# Mutating a minibinder against histidinol-phosphatase

The target is histidinol-phosphatase from Lachnospiraceae.

Target sequence: MIDLGEKYVFHVHTKRCGHASDEPDELYIKRAVEMGAESITFTDHAPFPNDPFNGRMKYSQLEEYIASLKQLKEKYNGIIDVHIGLEIEYIPSYWSYYEKLRANNDLEILMLGQHHYEISNGVYSFEKSTADNEYVGICKAIYEGINTGLFDVVAHPDRAFRMEREWSNEMTVFSNKLIDSAIKHNVKLEKNYSSMKKEGLYWKQFWDMLHDESDVIYGCDAHSVDSLILTV

Starting binder sequence: MRRPLSPDEIEFFRLARENARASKNGDPSAEELEAKVKQAYARVERDASDDDVDAYEKLFRLARDGKVDEFDRALDAYRRSR

Predicted starting complex, target first:
């Protein structure tokens, strides 16, 4: 995991995802400088080859995303550290794609944001239900993703439980397994500021299982310049 | 600037409203309806802005809790604001 410093802005999206503000990349950086941040980390939603998923940049935009932020990283050298990353699901059938991403030296962070999972070849959890609660498949995908060594951070892991009425023993079992694996592999777990203020998206029971703040990173999940949050 | 409701949004609101009613009445169908609402919720999330997600989350919780009047008011407010 790269060093973000003591004052950082983490988990920032860009206009390319289609559900963020129209603000250009540089305005986020200027705001982070005004806030006194030592670093800002962009982790926009990663496209996949052939664009099978919505709500993210097109696959044809990935090189431009990296190039734009790399130019800004050079421009702000000595002022603020600009880190270039992606928020991406783990889908085992795309293994060769993850190898390509990890081979790109300009991508500093891969953040595991598991918003869905593959039920069977080409069929995803948002298309069809199974006998299990959705969080079972999400948690298993996160666990498998952590074990690959591909990812530096797991985004808002307790968001997997967003559809559940109340905390359960099964959720404890899956959470313990996920947390133990993340600690073992030195993968950070993201506490998401946006989720913390929303009922059902933040589960104190999950975070109480973590005993070392060094295993936690804070993210703002910002989709506009005004939504940036500085972690001190 | 307003946009038309998507087919996924229409289906989510329809199922959620049905679920809210069933949950309030203690109807045996409430469990099956909640499962269908969860599926519809996963579909609408894919493309949603932060504001849309906030509205969907509120409607989802109101529906599963059988808060029919609160659900109707929240849905009306969302439809007028978009």
């Amino acid at each position: 995991m790269i060093d973000l410093g003591e004052k950082y802005v983490f988990h920032v999206h860009t206009k390319r995802c289609g559900h963020a503000s129209d603000e250009p990349d540089e305005l986020y950086i200027k705001r982070a400088v005004e806030m006194g941040a030592e670093s800002i980390t962009f982790t926009d939603h990663a496209p996949f080859p052939n664009d099978p998923f919505n709500g993210r940049m097109k696959y044809s935009q990935l090189e431009e995303y990296i190039a734009s932020l790399k130019q800004l990283k050079e421009k702000y050298n000595g002022i603020i550290d600009v880190h270039i990353g992606l928020e991406i699901e783990y889908i085992p059938s795309y293994w060769s794609y993850y190898e390509k991403l990890r081979a790109n030296n300009d991508l500093e962070i891969l953040m595991l944001g598991q918003h869905h999972y593959e039920i069977s070849n080409g069929v995803y959890s948002f298309e069809k239900s199974t006998a299990d609660n959705e969080y079972v498949g999400i948690c298993k995908a996160i666990y498998e993703g952590i074990n690959t060594g591909l990812f530096d951070v797991v985004a808002h892991p307790d968001r997997a439980f967003r559809m559940e009425r109340e905390w359960s023993n099964e959720m404890t079992v899956f959470s313990n397994k996920l947390i133990d694996s993340a600690i073992k592999h030195n993968v950070k777990l993201e506490k998401n500021y946006s989720s913390m203020k929303k009922e059902g998206l933040y589960w104190k029971q999950f975070w109480d299982m973590l005993h070392d703040e060094s295993d936690v990173i804070y993210g703002c999940d910002a989709h506009s310049v005004d939504s940036l949050i500085l972690t001190v | 600037m307003r946009r038309p409701l998507s087919p996924d949004e229409i289906e989510f609101f329809r199922l959620a409203r049905e679920n809210a009613r069933a949950s309030k009445n203690g109807d045996p169908s409430a469990e099956e309806l909640e499962a269908k609402v969860k599926q519809a919720y996963a579909r609408v999330e894919r493309d949603a802005s932060d504001d849309d997600v906030d509205a969907y989350e509120k409607l989802f919780r109101l529906a599963r809790d059988g808060k029919v009047d609160e659900f109707d008011r929240a849905l009306d407010a969302y439809r007028r604001s978009r």

All structures and binding effects here are computed predictions, and experiments might show otherwise.

## Trial 1: A48→T

A48→T, in the binder loop between helices 2 and 3, is predicted to impair binding. Alanine and threonine both just graze the target's H19, so the local contacts offer no explanation. Farther away, the binder gains a hydrogen bond to the target backbone at E127 and loses one at E199.

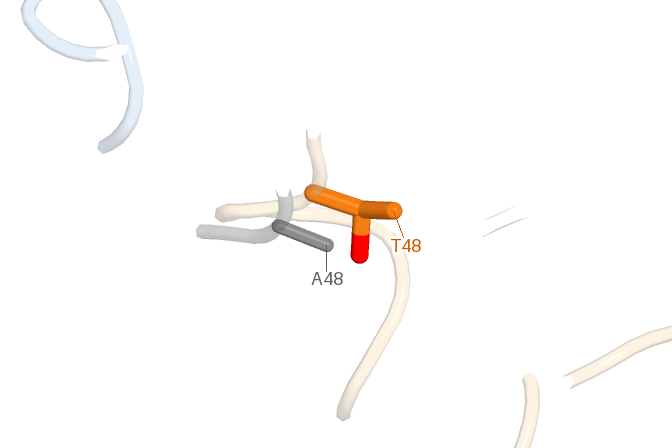
A48→T is shown with the old side chain gray and the new one orange; target residues, blue in close-ups, are too distant to appear here. Only one of the repeated predictions is pictured each time, with dashes for its possible hydrogen bonds; a bond that most other predictions lack is treated as absent in the text.

## Trial 2: R46→W

With R46→W in helix 2, predicted affinity decreases. Arginine rests against the target's F126, and tryptophan keeps that contact while spreading onto F53 and N54. The extra packing brings no net benefit, perhaps because a rigid indole fits awkwardly between these target loops.

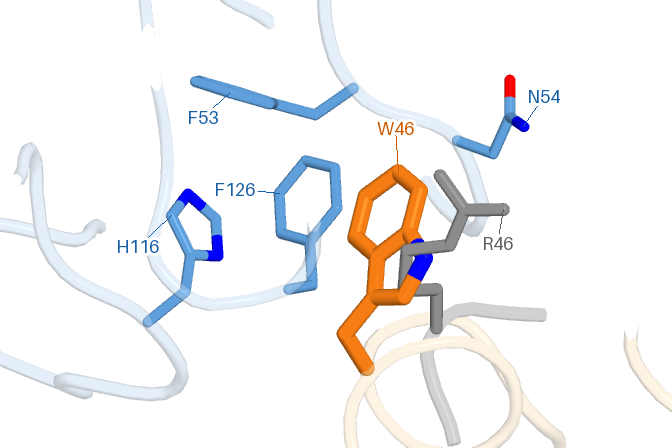
R46→W is shown with target residues F53, N54, H116 and F126.

## Trial 3: Q39→Y

The helix 2 mutation Q39→Y is predicted to be severely damaging. Glutamine hydrogen-bonds to the target backbone at F126 and S129, whereas tyrosine bonds at K128. The binder also loses A42's packing against F126 and K38's salt bridge to the target's E164, suggesting that the ring disturbs how the helix sits.

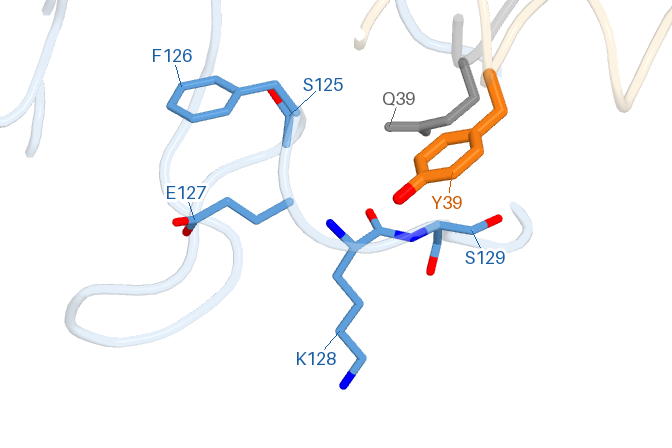
Q39→Y appears beside the target loop from S125 to S129.

## Trial 4: K38→Q

K38→Q, also in helix 2, is expected to reduce affinity. Glutamine still lies against the target's M163 but, being neutral, cannot keep the salt bridge to E164. The binder's neighbouring Q39 also rearranges its hydrogen bonds, so the cost may not come from charge alone.

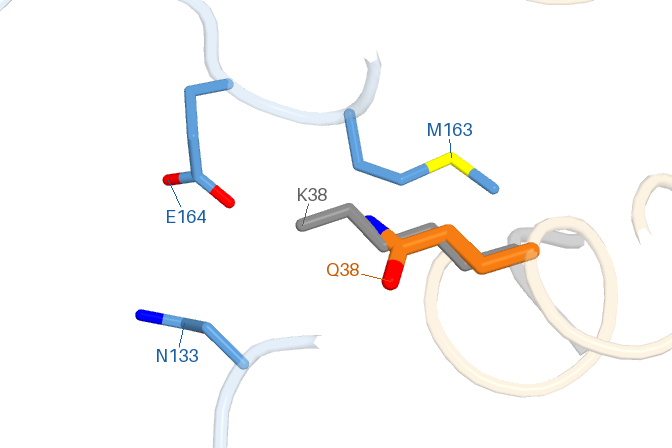
K38→Q is drawn with target residues N133, M163 and E164.

## Trial 5: E45→W and D50→H

Together, E45→W in helix 2 and D50→H in helix 3 are predicted to be harmful. Tryptophan trades glutamate's salt bridges to the target's R159 and R162 for packing against R162 and L201. Histidine meets the target's H223 much as aspartate does. Taking an acid away from the arginines is the likelier cause, though the trial cannot separate the mutations.

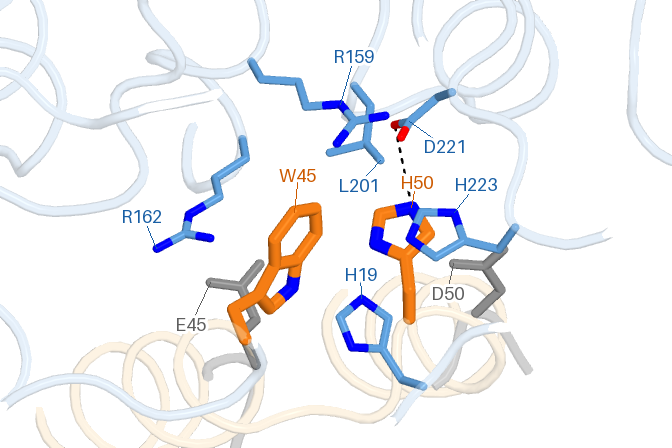
E45→W and D50→H are shown with target residues H19, R159, R162, L201, D221 and H223.

## Trial 6: D50→P

D50→P is predicted to improve binding and enters the parent sequence. Both side chains sit against the target's H223, so the contacts do not explain the gain. Proline often suits the beginning of a helix and may stiffen helix 3 here; it also removes a negative charge near the target's D221.

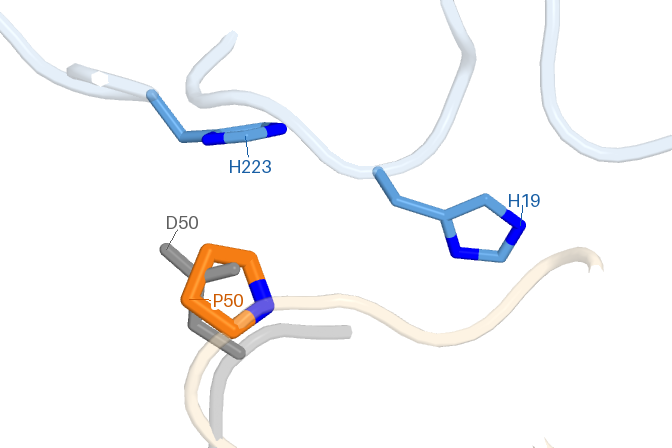
D50→P appears with target residues H19 and H223.

## Trial 7: D47→S and R61→F

Predicted affinity decreases sharply when the loop mutation D47→S is paired with R61→F in helix 3. Aspartate packs against the target's N54, which serine only brushes. Phenylalanine lies on the target's G200, giving up arginine's packing and salt bridge with E199. Either loss, or both, could be responsible.

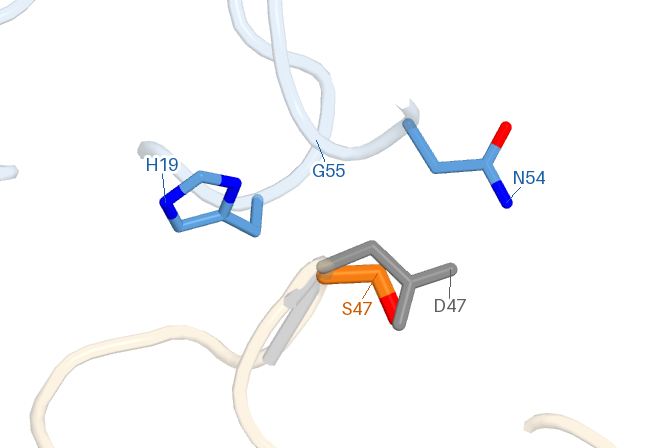
D47→S is shown with target residues H19, N54 and G55.

## Trial 8: R46→D and P50→D

Combining R46→D with the reversion P50→D is expected to reduce affinity greatly. The short D46 scarcely reaches the target's F126, where arginine packs. D50 hydrogen-bonds to the target's H223 but puts its charge close to D221. Undoing the proline probably accounts for part of the damage, and poorer packing at 46 may add to it.

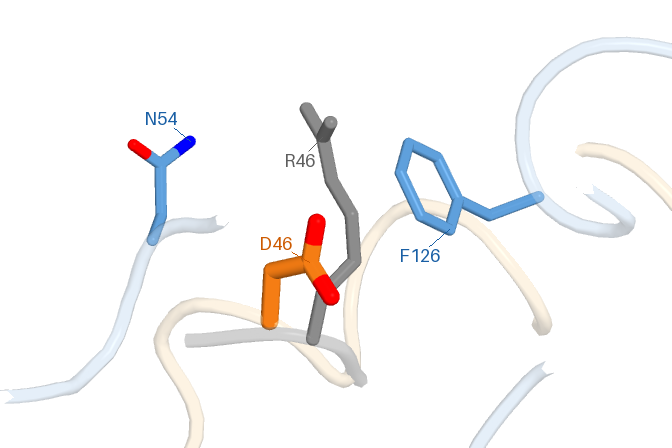
R46→D is drawn with target residues N54 and F126.

## Trial 9: E45→D and R64→N

E45→D in helix 2, made with R64→N in helix 3, is predicted to be damaging. The shorter acid keeps its salt bridge to the target's R162 but loses the one to R159. N64 preserves the packing and backbone hydrogen bond with the target's R165 while removing a close like charge. That points to lost reach at 45, although neither mutation is tested alone.

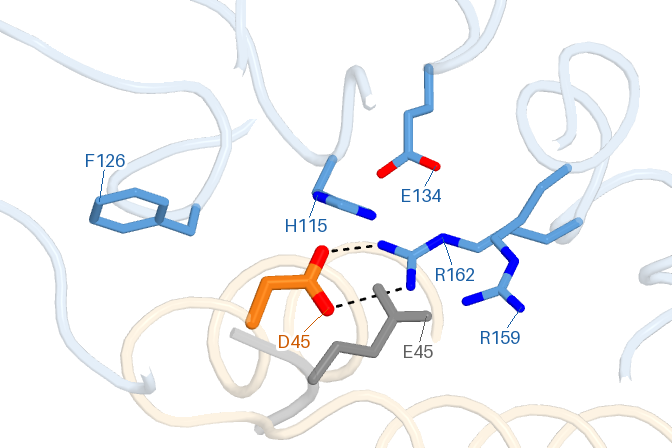
E45→D appears among target residues H115, F126, E134, R159 and R162.

## Trial 10: R43→L

In helix 2, R43→L is predicted to impair binding severely. Arginine leans on the target's F126, but the leucine variant cannot be placed reliably on the target. There are therefore no new contacts from which to explain the result.

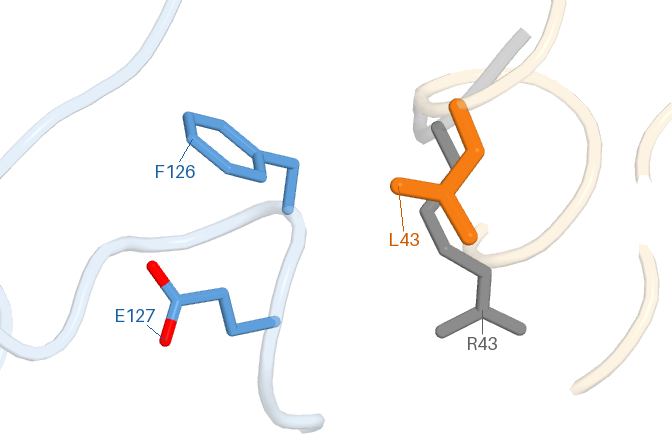
R43→L is shown with target residues F126 and E127.

## Trial 11: I10→R and N19→Q

The helix 1 mutations I10→R and N19→Q are predicted to be harmless, but are not carried forward. Neither position has a consistent contact with the target before or after, which probably explains why so little changes.

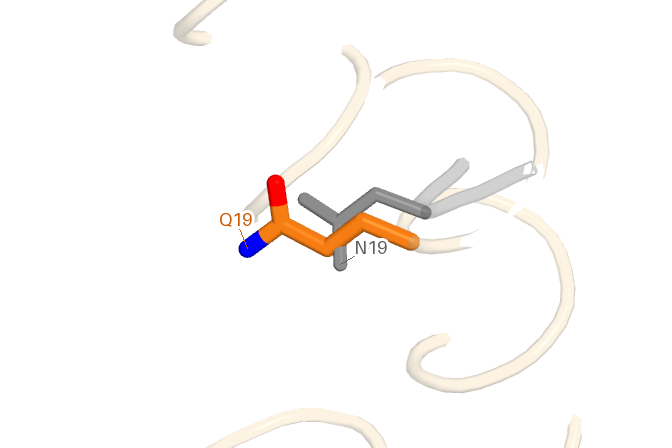
N19→Q is shown with no target residue near enough to draw.

## Trial 12: R64→Y

For R64→Y in helix 3, predicted affinity decreases. Tyrosine keeps the contacts with the target's R165, relieves the like-charge pairing, and adds packing and a hydrogen bond to M163. These changes look favourable, so the contacts leave the outcome unexplained.

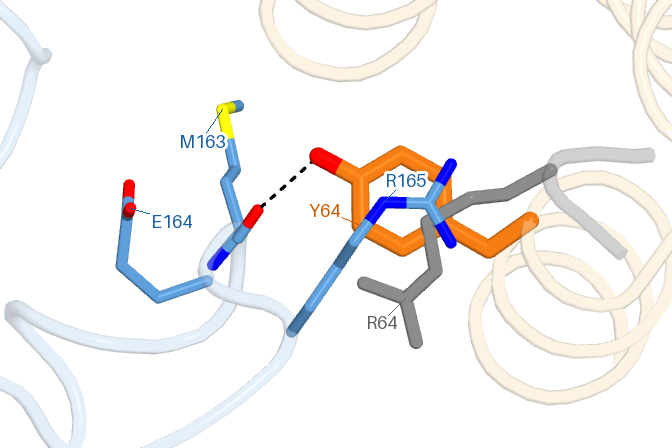
R64→Y is drawn beside target residues M163, E164 and R165.

## Trial 13: Q39→A

Q39→A is predicted to be harmful. In the parent sequence, this helix 2 glutamine hydrogen-bonds to the target backbone at S125, F126 and S129, while alanine hardly reaches the loop. Taken with the tyrosine result, this suggests that the exposed backbone favours an amide of glutamine's length.

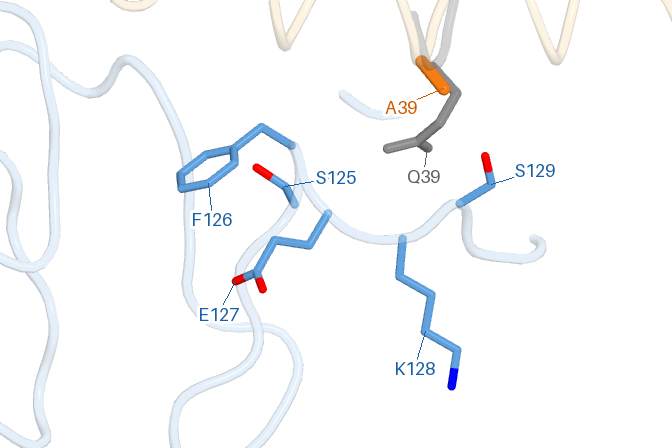
Q39→A appears with target residues S125 through S129.

## Trial 14: R46→Q

R46→Q is expected to enhance affinity, and the parent sequence takes it up. Glutamine packs against the target's F126 just as arginine does, so no new contact accounts for the gain. Given the tryptophan and aspartate variants, a neutral, flexible side chain of moderate size may fit this end of helix 2 best.

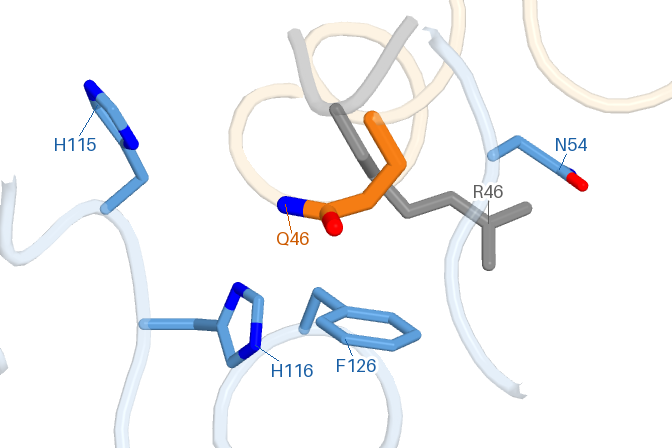
R46→Q is shown with target residues N54, H115, H116 and F126.

## Trial 15: P50→S

At the start of helix 3, P50→S is predicted to impair binding. Serine loses proline's packing against the target's H223 and only skims K198. Since serine is also uncharged, proline's advantage probably involves the shape or rigidity of its ring, beyond the absence of an acid.

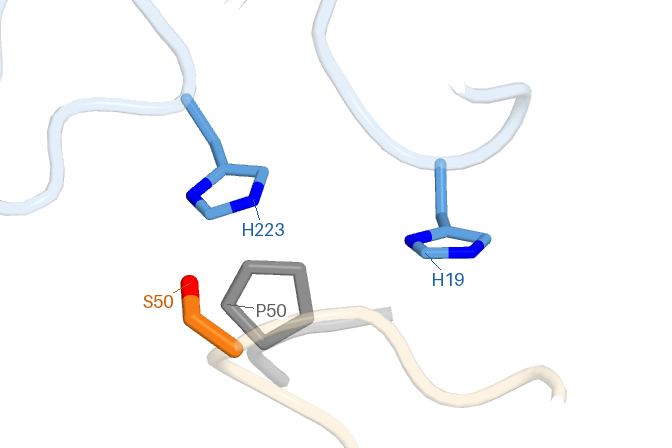
P50→S is drawn with target residues H19 and H223.

## Trial 16: K58→D and R61→Q

The helix 3 pair K58→D and R61→Q is predicted to be advantageous, and both join the parent sequence. Lysine has no lasting target contact, whereas aspartate packs against the target's K198 and forms a salt bridge with it. Q61 replaces arginine's salt bridge to the target's E199 with a hydrogen bond to that residue's backbone.

Elsewhere, the binder's Q46 picks up the target's H115 and H116, while some loop packing and the salt bridge from binder K38 to target E164 disappear. The charge reversal is a plausible source of the gain, but neither mutation can be credited alone.

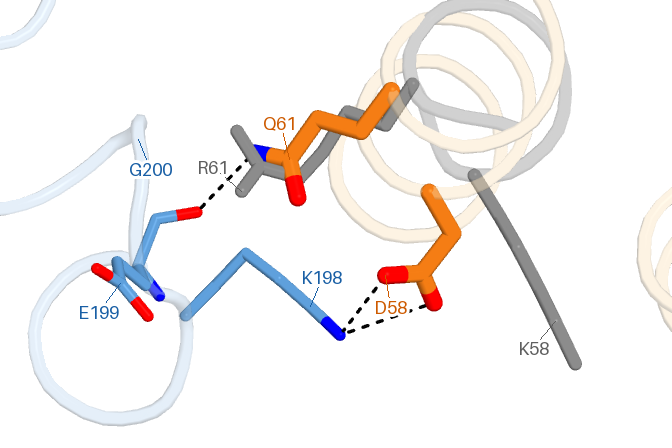
K58→D and R61→Q appear with target residues K198, E199 and G200.

## Trial 17: V53→W

Predicted affinity decreases with V53→W in helix 3. Valine nestles against the target's R159 and L201; tryptophan keeps R159 but exchanges L201 for H115. The binder's D47 also loses its hydrogen bond to the target's H19, a possible sign that the bulky ring shifts the fit.

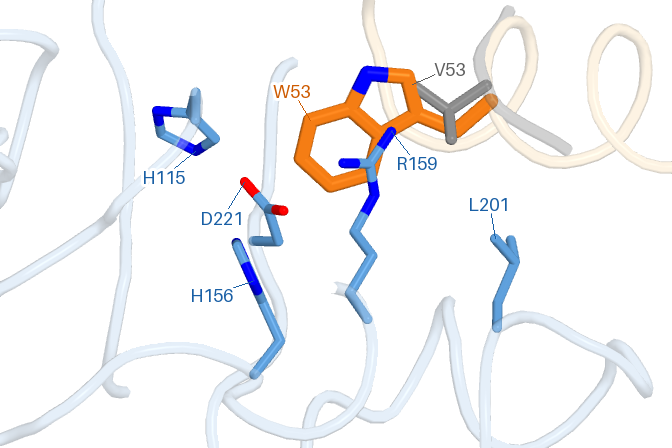
V53→W is shown among target residues H115, H156, R159, L201 and D221.

## Trial 18: D47→T

The loop mutation D47→T is predicted to be tolerated, with no clear gain, so the parent sequence keeps aspartate. Threonine gives up the hydrogen bond to the target's H19 but packs against N54 as well as G55, which may compensate.

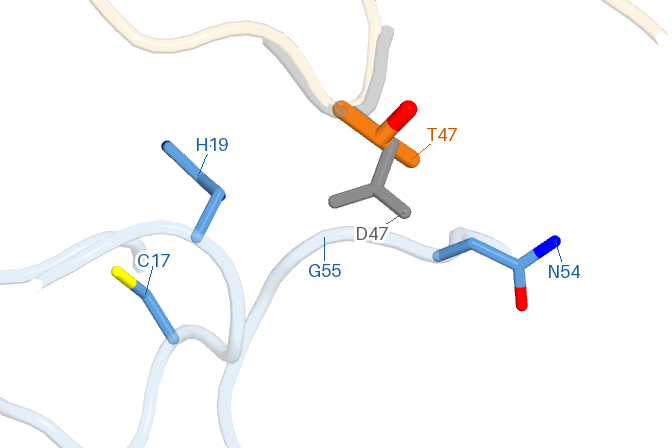
D47→T is drawn with target residues C17, H19, N54 and G55.

## The final design and what the target favours

The best design is the one from trial 16, carrying R46→Q, D50→P, K58→D and R61→Q. It is predicted to bind far better than the starting design, and its interface is modelled with confidence.

Final binder sequence: MRRPLSPDEIEFFRLARENARASKNGDPSAEELEAKVKQAYARVEQDASPDDVDAYEDLFQLARDGKVDEFDRALDAYRRSR

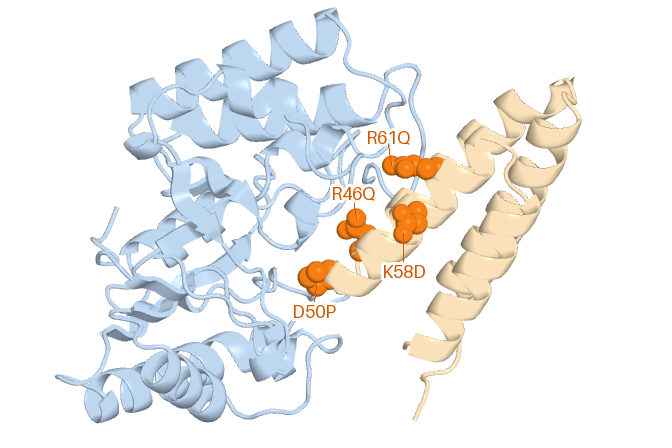
The final complex is shown with the target pale blue, the binder pale orange and the mutated side chains as orange spheres.

The predictions favour an interface built on binder helices 2 and 3, with acids facing the target's basic residues. Binder E45 spans target R159 and R162, and appears to need glutamate's length as well as its charge. Binder D54 and D58 pair with target K198, and binder E34 and D65 with target R165.

Exposed target backbone is well served by glutamine. Binder Q39 holds the S125 to S129 loop, Q46 reaches H115, and Q61, which arrives together with D58, meets E199. For packing, the predictions prefer compact side chains at binder positions 50 and 53: proline against target H223, and valine against target R159 and L201. Binder A42 touches target F126, while binder K38, Y41 and F60 cover target M163.

The predictions argue against large aromatics at binder positions 39, 46, 53 and 64, even where they add contacts, and against trimming Q39 or replacing P50. They also favour keeping the binder's K38, R64 and especially R43, although the contacts do not fully explain why. Binder positions 10 and 19 appear more forgiving, and position 47 accepts either aspartate or threonine.